# Side-chain swaps in a nanobody against a MIP18 family-like protein

The target is a MIP18 family-like domain-containing protein from Thermaceae.

Target sequence: MGGRGAGLGAILKAMDEARKELPTKEQVLEALKVVYDPEIPVNIVDLGLVYDVEVHENGVVDVTMTLTAIGCPAQDVVKADAEMAVMRLPGVQGVNVEFVWTPPWTPARMTEEGKRMMRMFGFNV

Starting nanobody, numbered sequentially along the chain: QLQLVESGGGLVQAGGSMRLSCAASRNIVSLAGGWHRQAPGKQRELVAKIASIFTNYADSVKGRFTISRDNTKNTVYLQMNSLKVEDTAVYYCAAERISEGPEYWGQGTQVTVSS

Predicted starting complex, target first:
């Protein structure tokens, strides 16, 4: 008891307060908006490339995403950018980014902002 | 520092087909590929552009022309079918910043459609 300092009650309160600081799925998605597709100057959230986000109680965040085209060097850059963006969020202890190709990405997955940007760039979406 | 070289132009009869190629001197995956054309006495106009799977076409060529890209060969293509005399022009390849438009141009290739 004396050798532990704060005692169990204080430790549990600190853990509860740390848990309250974990990001929401929406906050993770917002953080990911700084990550851009390597071919298209639109962020990966507005392009509809992020399929799922899960925030675990231990502070690990799982991001499931795709790309519009399969490319080995592009995957590494986007993965690193996404990991960095999410790791900067308070309470995050680790980030896993997984690329999936099923279901196939379609333009319908873009947000209205993503579609507006692509139309502004002169593409039919 | 980026060079674009068009090929595949020439003389073709109306109703015919022709494929233009544009070879880039280096990787252009971060740029849109574009084809523009200029008929005698007219202003240069966009024909088609492509970035990843996204495309756009001038209304006058929709359904007849197809733009495509082979990133392994740094090449952009324009397949032109059902050609009309009105398609006669110098065709220019462009590499374009998606948000800003054409930045690099080829020298152009003549396409002449005879009736």
């Amino acid at each position: 008891m004396g050798g532990r300092g704060a005692g169990l009650g204080a430790i549990l309160k600190a853990m509860d307060e740390a848990r309250k600081e974990l990001p929401t799925k929406e906050q993770v998605l917002e953080a990911l908006k700084v990550v851009y597709d390597p071919e298209i100057p639109v962020n990966i959230v507005d392009l509809g490339l992020v399929y799922d986000v899960e925030v675990h109680e231990n502070g690990v965040v799982d991001v499931t995403m795709t790309l519009t085209a399969i490319g080995c060097p592009a995957q590494d850059v986007v993965k690193a950018d996404a990991e960095m963006a999410v790791m900067r969020l308070p309470g995050v202890q680790g980030v896993n980014v997984e690329f999936v190709w099923t279901p196939p990405w379609t333009p319908a997955r873009m947000t209205e902002e993503g579609k507006r940007m692509m139309r502004m760039f002169g593409f039919n979406v | 520092q980026l060079q674009l070289v068009e090929s595949g132009g020439g003389l073709v009869q109306a109703g015919g087909s022709m494929r233009l190629s544009c070879a880039a001197s280096r990787n252009i995956v971060s740029l849109a590929g574009g084809w523009h054309r200029q008929a005698p006495g007219k202003q240069r106009e966009l024909v088609a552009k492509i970035a990843s799977i996204f495309t756009n076409y001038a209304d006058s060529v929709k359904g007849r022309f197809t733009i495509s890209r082979d990133n392994t060969k740094n090449t952009v293509y324009l397949q032109m079918n059902s050609l009309k005399v009105e398609d006669t022009a110098v065709y220019y390849c462009a590499a374009e910043r998606i948000s800003e438009g054409p930045e690099y141009w080829g020298q152009g290739t003549q396409v002449t459609v005879s009736s």

All structures and binding effects described here are computed rather than measured.

## 1. Positions 52, 53 and 55

Our calculations indicate that swapping the binder's serine 52 to methionine, isoleucine 53 to tyrosine and threonine 55 to methionine disfavors complex formation. All lie in the CDR2 loop. Ser52 hydrogen-bonds to the target's Glu39 and Thr68, whereas Met52 bonds only to Glu39, through its backbone. Tyr53 keeps the contact with target Trp105 and adds Thr68, but Met55 loses a backbone hydrogen bond to target Asn124. No single swap can be blamed, and the starting sequence remains the working design.

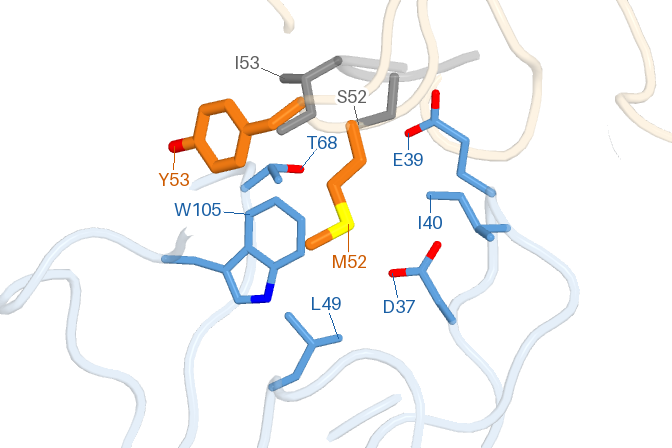
Serine 52 to methionine and isoleucine 53 to tyrosine near target Glu39, Thr68 and Trp105, with old side chains gray, new ones orange and target residues blue. Dashes in these pictures mark polar contacts in a single prediction; a bond that most other predictions lack is treated as absent in the text.

## 2. Position 30

When serine 30 to glycine is introduced in CDR1, the predicted complex is about as tight as before. Either residue only grazes the target's Pro38 and Glu39, so the hydroxyl appears to contribute little. Ser30 stays.

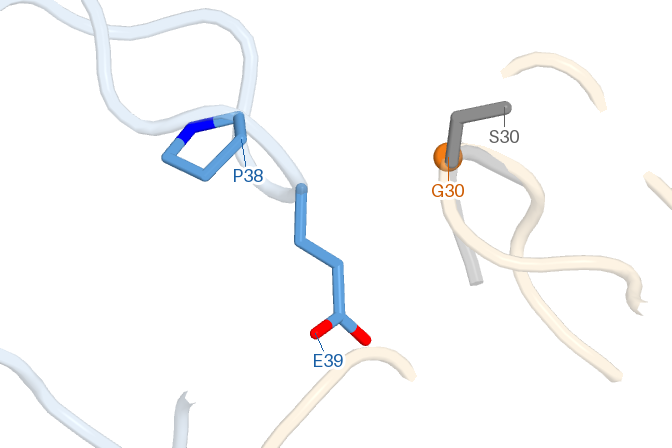
Serine 30 to glycine beside target Pro38 and Glu39.

## 3. Positions 32, 52 and 98

Alanine 32 to isoleucine, serine 52 to alanine and isoleucine 98 to leucine together mark a predicted regression from the working design. Ile32 in CDR1 reaches the target's Phe123, but Ala52 has no hydroxyl to offer target Glu39 and Thr68, and Leu98 in CDR3 loses touch with target Ile40. The binder's Thr55 also loses its backbone bond. The cost cannot be apportioned, and none of the swaps is kept.

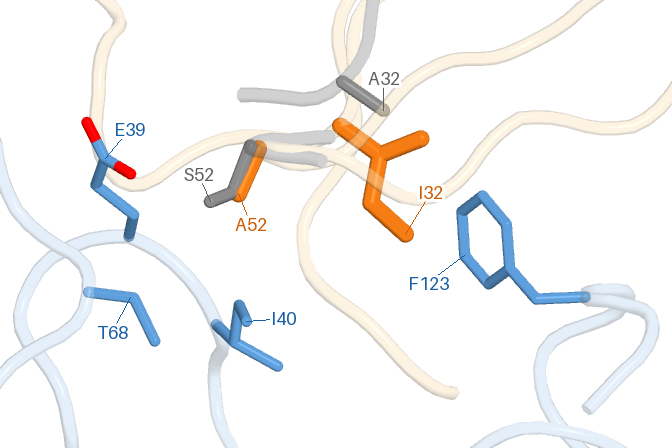
Serine 52 to alanine and alanine 32 to isoleucine, with target Glu39, Ile40, Thr68 and Phe123.

## 4. Positions 49, 52 and 56

The interaction made by the variant with lysine 49 to serine, serine 52 to alanine and asparagine 56 to leucine is predicted to lose much of its strength. In the working design, Lys49 and Asn56 of CDR2 hydrogen-bond to the target backbone at Phe121 and Gly122, respectively. Exposed backbone needs polar partners, which a short serine may not reach and leucine cannot supply. This remains an inference, since the variant cannot be placed reliably on the target. It is discarded.

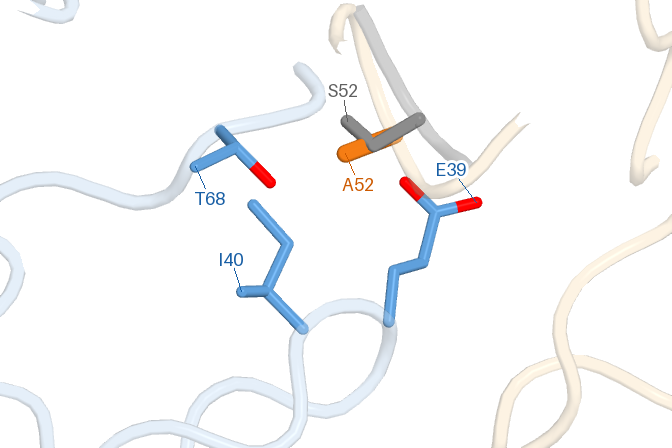
Serine 52 to alanine near target Glu39, Ile40 and Thr68.

## 5. Position 51

Our calculations indicate that alanine 51 to leucine favors complex formation. Both residues rest against the target's Phe123 from CDR2, and the larger leucine probably covers more of the nonpolar ring. The binder's Phe54 also gains contact with target Pro107. The gain comes despite lost hydrogen bonds from binder Ser52 to target Thr68 and from binder Thr55 to target Asn124, suggesting that neither is essential. Leu51 enters the working design.

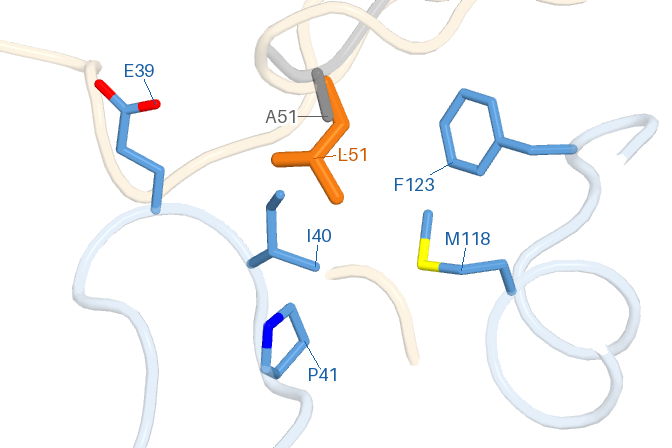
Alanine 51 to leucine among target Ile40, Pro41, Met118 and Phe123.

## 6. Position 29

With valine 29 to arginine, the modelled complex is essentially no different in strength. Val29 in CDR1 lies against the target's Glu39, and arginine adds a salt bridge to it. Pairing charges means stripping water from both, which may cancel the benefit. Val29 is retained.

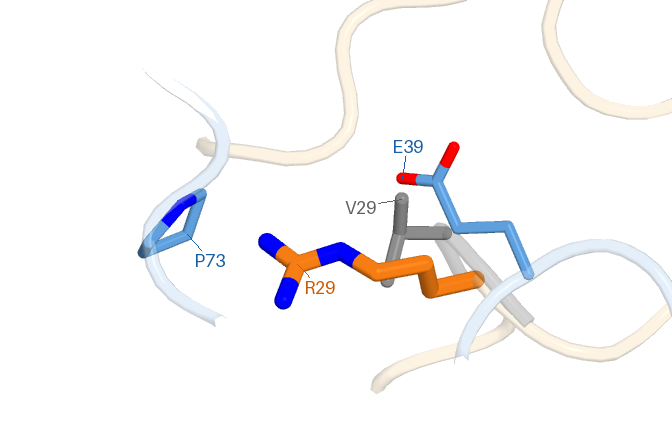
Valine 29 to arginine, with target Glu39 and Pro73.

## 7. Position 30 alongside Leu51

Serine 30 to glycine, now made with Leu51 present, amounts to no clear predicted change from the working design. Contact with the target's Pro38 and Glu39 is again marginal before and after, and the swap is not adopted.

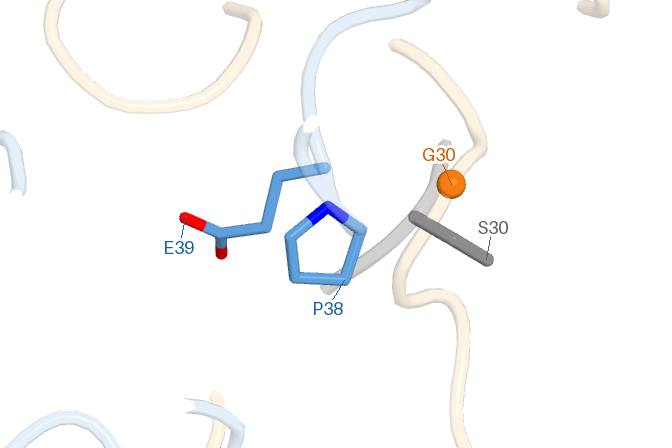
Serine 30 to glycine next to target Pro38 and Glu39.

## 8. Positions 30, 98 and 99

The interaction made by the variant combining serine 30 to glycine, isoleucine 98 to valine and serine 99 to leucine is expected to gain strength. In CDR3, Val98 preserves the contacts with the target's Pro41 and Phe121. Ser99 has no consistent partner in the working design, whereas Leu99 settles against target Met120 and Phe121. Gly30 remains peripheral. The new hydrophobic contact is the likeliest source of the gain, although this variant does not isolate it. All three swaps are carried forward.

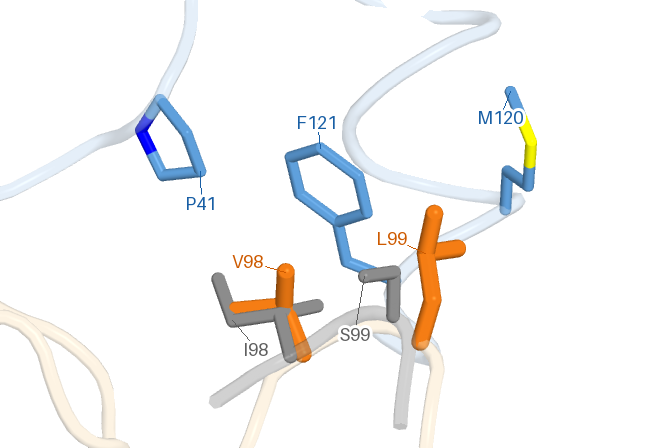
Isoleucine 98 to valine and serine 99 to leucine against target Pro41, Met120 and Phe121.

## 9. Tryptophan at position 54

By our calculations, phenylalanine 54 to tryptophan strongly disfavors complex formation. Phe54 of CDR2 occupies a hydrophobic pocket formed by the target's Ile40, Trp105, Pro107, Met110, Met118, Phe123 and Val125. Tryptophan touches the same residues, so those contacts do not explain the loss. The larger ring may fit poorly and displace the loop, as the lost hydrogen bond from binder Ser52 to target Glu39 hints. Phe54 stays.

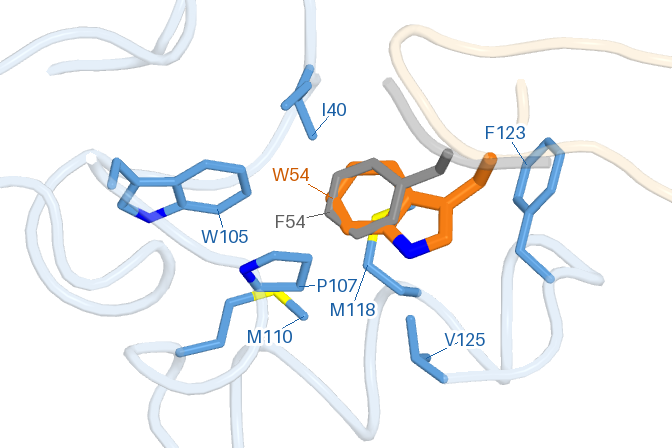
Phenylalanine 54 to tryptophan among target Ile40, Trp105, Met110, Met118 and Phe123.

## 10. Tyrosine at position 54

When phenylalanine 54 to tyrosine is introduced, the predicted complex is far weaker. Tyr54 still meets the target's Ile40, Met118, Phe123 and Val125, but parts from Trp105, Pro107 and Met110. A hydroxyl is costly to bury without a partner, and it plausibly keeps the ring from seating fully. The swap is rejected.

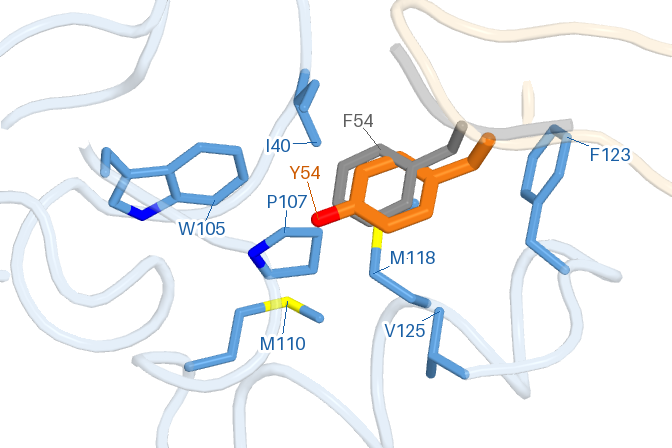
Phenylalanine 54 to tyrosine, with target Trp105, Pro107, Met110, Met118 and Val125.

## 11. Position 50

Isoleucine 50 to arginine is a computed step back from the working design. Either side chain at this CDR2 position only brushes the target's Phe123, so direct contacts offer no explanation. The binder's Val98 loses contact with target Pro41, which may signal an indirect shift. Ile50 is kept.

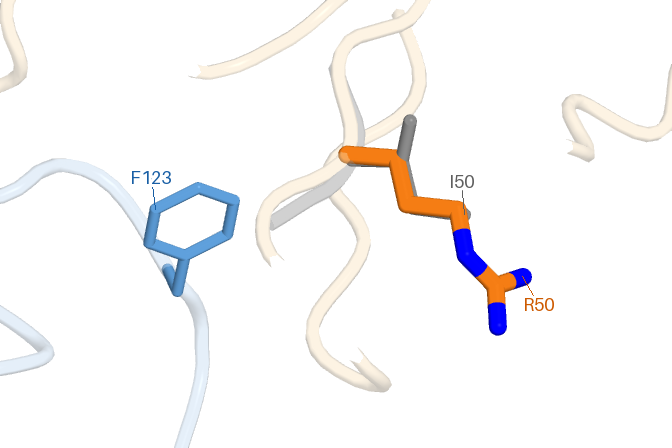
Isoleucine 50 to arginine near target Phe123.

## 12. Positions 29, 54 and 98

The variant with valine 29 to tyrosine, phenylalanine 54 to isoleucine and valine 98 to methionine makes a much weaker predicted interaction. Tyr29 and Met98 keep their predecessors' partners, but Ile54 no longer reaches the target's Ile40, Met110 or Val125, and the binder's Leu99 loses target Met120. An underfilled pocket is a plausible cause, though the other swaps may contribute. The working design is unchanged.

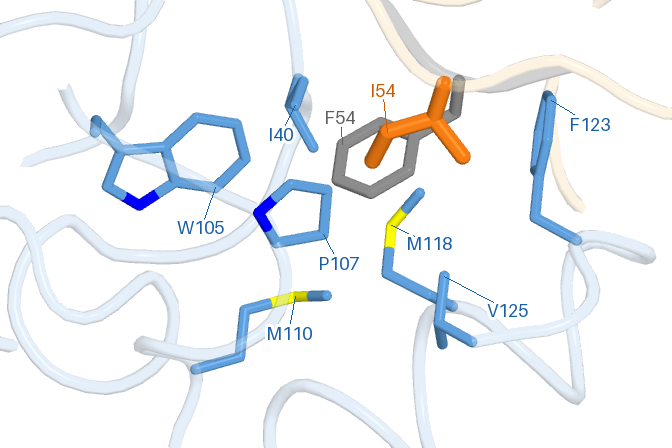
Phenylalanine 54 to isoleucine among target Ile40, Trp105, Met110, Phe123 and Val125.

## 13. Position 99

Our calculations indicate that leucine 99 to valine disfavors complex formation. The shorter side chain holds on to the target's Phe121 but misses Met120, and binder Ser52 loses its hydrogen bond to target Glu39. Since valine is also nonpolar, the result suggests that reach matters here. Leu99 remains.

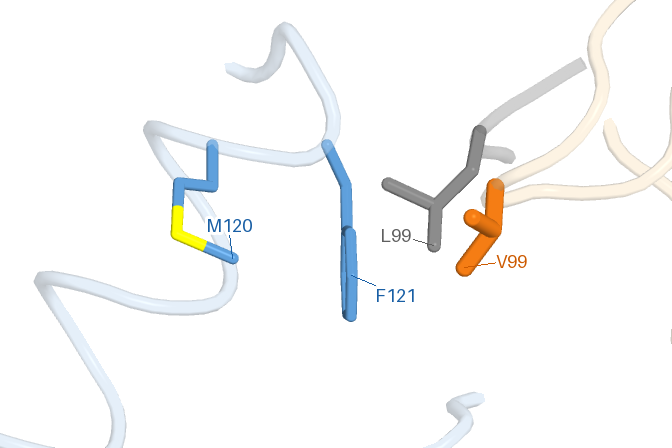
Leucine 99 to valine beside target Met120 and Phe121.

## 14. Phenylalanine at position 51

Once leucine 51 to phenylalanine is introduced, the modelled complex is much weaker. Leu51 now lies against the target's Ile40 and Phe123, and phenylalanine extends to Glu39 and Pro41 as well. However, Glu39 loses its hydrogen bonds to the binder's Ser52 and framework residue Asn71. The rigid ring probably crowds the site and deprives the carboxylate of polar partners, so wider contact need not mean better fit. Leu51 stays.

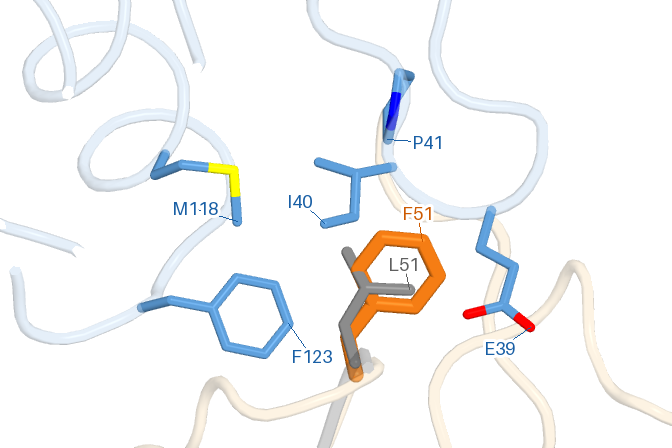
Leucine 51 to phenylalanine, with target Glu39, Ile40, Pro41 and Phe123.

## 15. Position 56

Asparagine 56 to proline represents a large predicted regression from the working design. Asn56 hydrogen-bonds to the backbone of the target's Gly122. Proline cannot make that bond, and its ring may also distort CDR2. With no dependable model of the bound variant, these effects cannot be separated. Asn56 is retained.

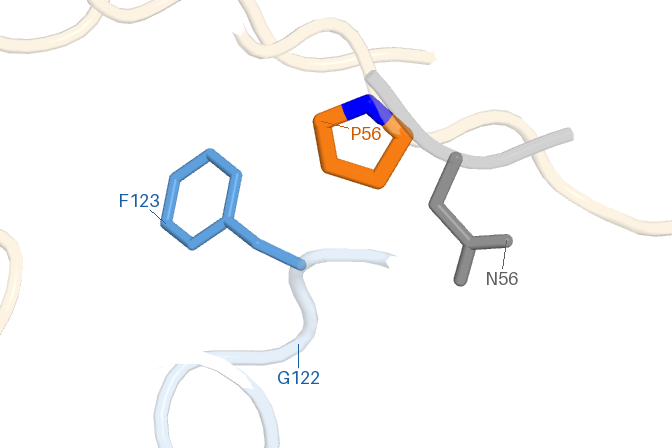
Asparagine 56 to proline near target Gly122 and Phe123.

## 16. Position 52

The interaction made by the serine 52 to alanine variant is predicted to keep roughly the strength of the working design. Ala52 gives up the hydrogen bonds to the target's Glu39 and Thr68 but still nestles against Glu39 and Ile40. Those bonds may do little more than replace bonds to water. This hints that the accompanying swaps drive the losses in variants 3 and 4, although the background there differs. Ser52 stays.

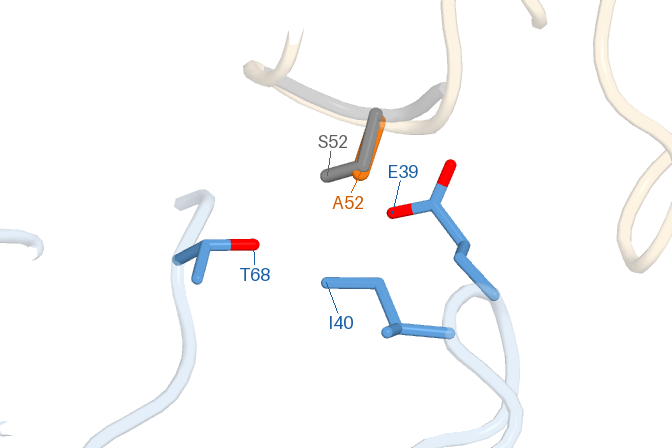
Serine 52 to alanine beside target Glu39, Ile40 and Thr68.

## What the target wants

The best design overall is variant 8, which carries serine 30 to glycine, alanine 51 to leucine, isoleucine 98 to valine and serine 99 to leucine. It is predicted to bind far better than the starting nanobody, and its interface is modelled with moderate confidence.

Final sequence: QLQLVESGGGLVQAGGSMRLSCAASRNIVGLAGGWHRQAPGKQRELVAKILSIFTNYADSVKGRFTISRDNTKNTVYLQMNSLKVEDTAVYYCAAERVLEGPEYWGQGTQVTVSS

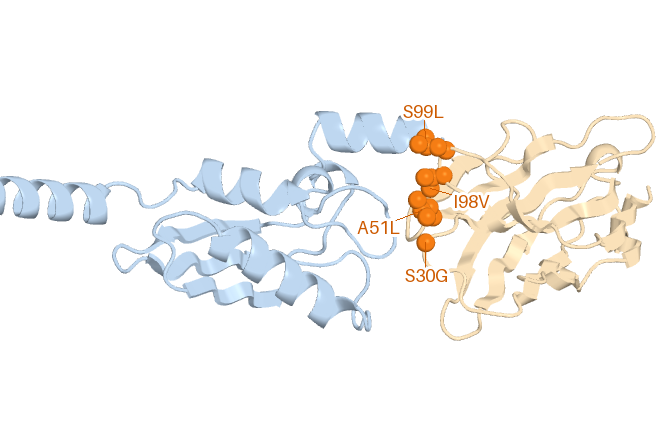
The whole final complex, with the target pale blue, the binder pale orange and side chains that differ from the start as orange spheres.

The predictions favor a hydrophobic interface carried by CDR2 and CDR3, with side chains matched closely in size to their sites. Binder position 54 calls for phenylalanine in the pocket around the target's Trp105, Met118 and Phe123. Leucine suits position 51 better than the smaller alanine or the bulkier phenylalanine. At position 99, leucine has the reach to span the target's helical Met120 and Phe121, while valine suffices at 98.

Among the binder's polar residues, the predictions support keeping Asn56 and, less certainly, Lys49 as partners for the target backbone. Positions 29, 30 and 52 tolerate arginine, glycine and alanine, respectively, without clear benefit. The changes to avoid, on this computed evidence, are a larger or more polar ring at 54 and probably a smaller side chain there, an aromatic ring at 51, a shorter side chain at 99, arginine at 50 and proline at 56.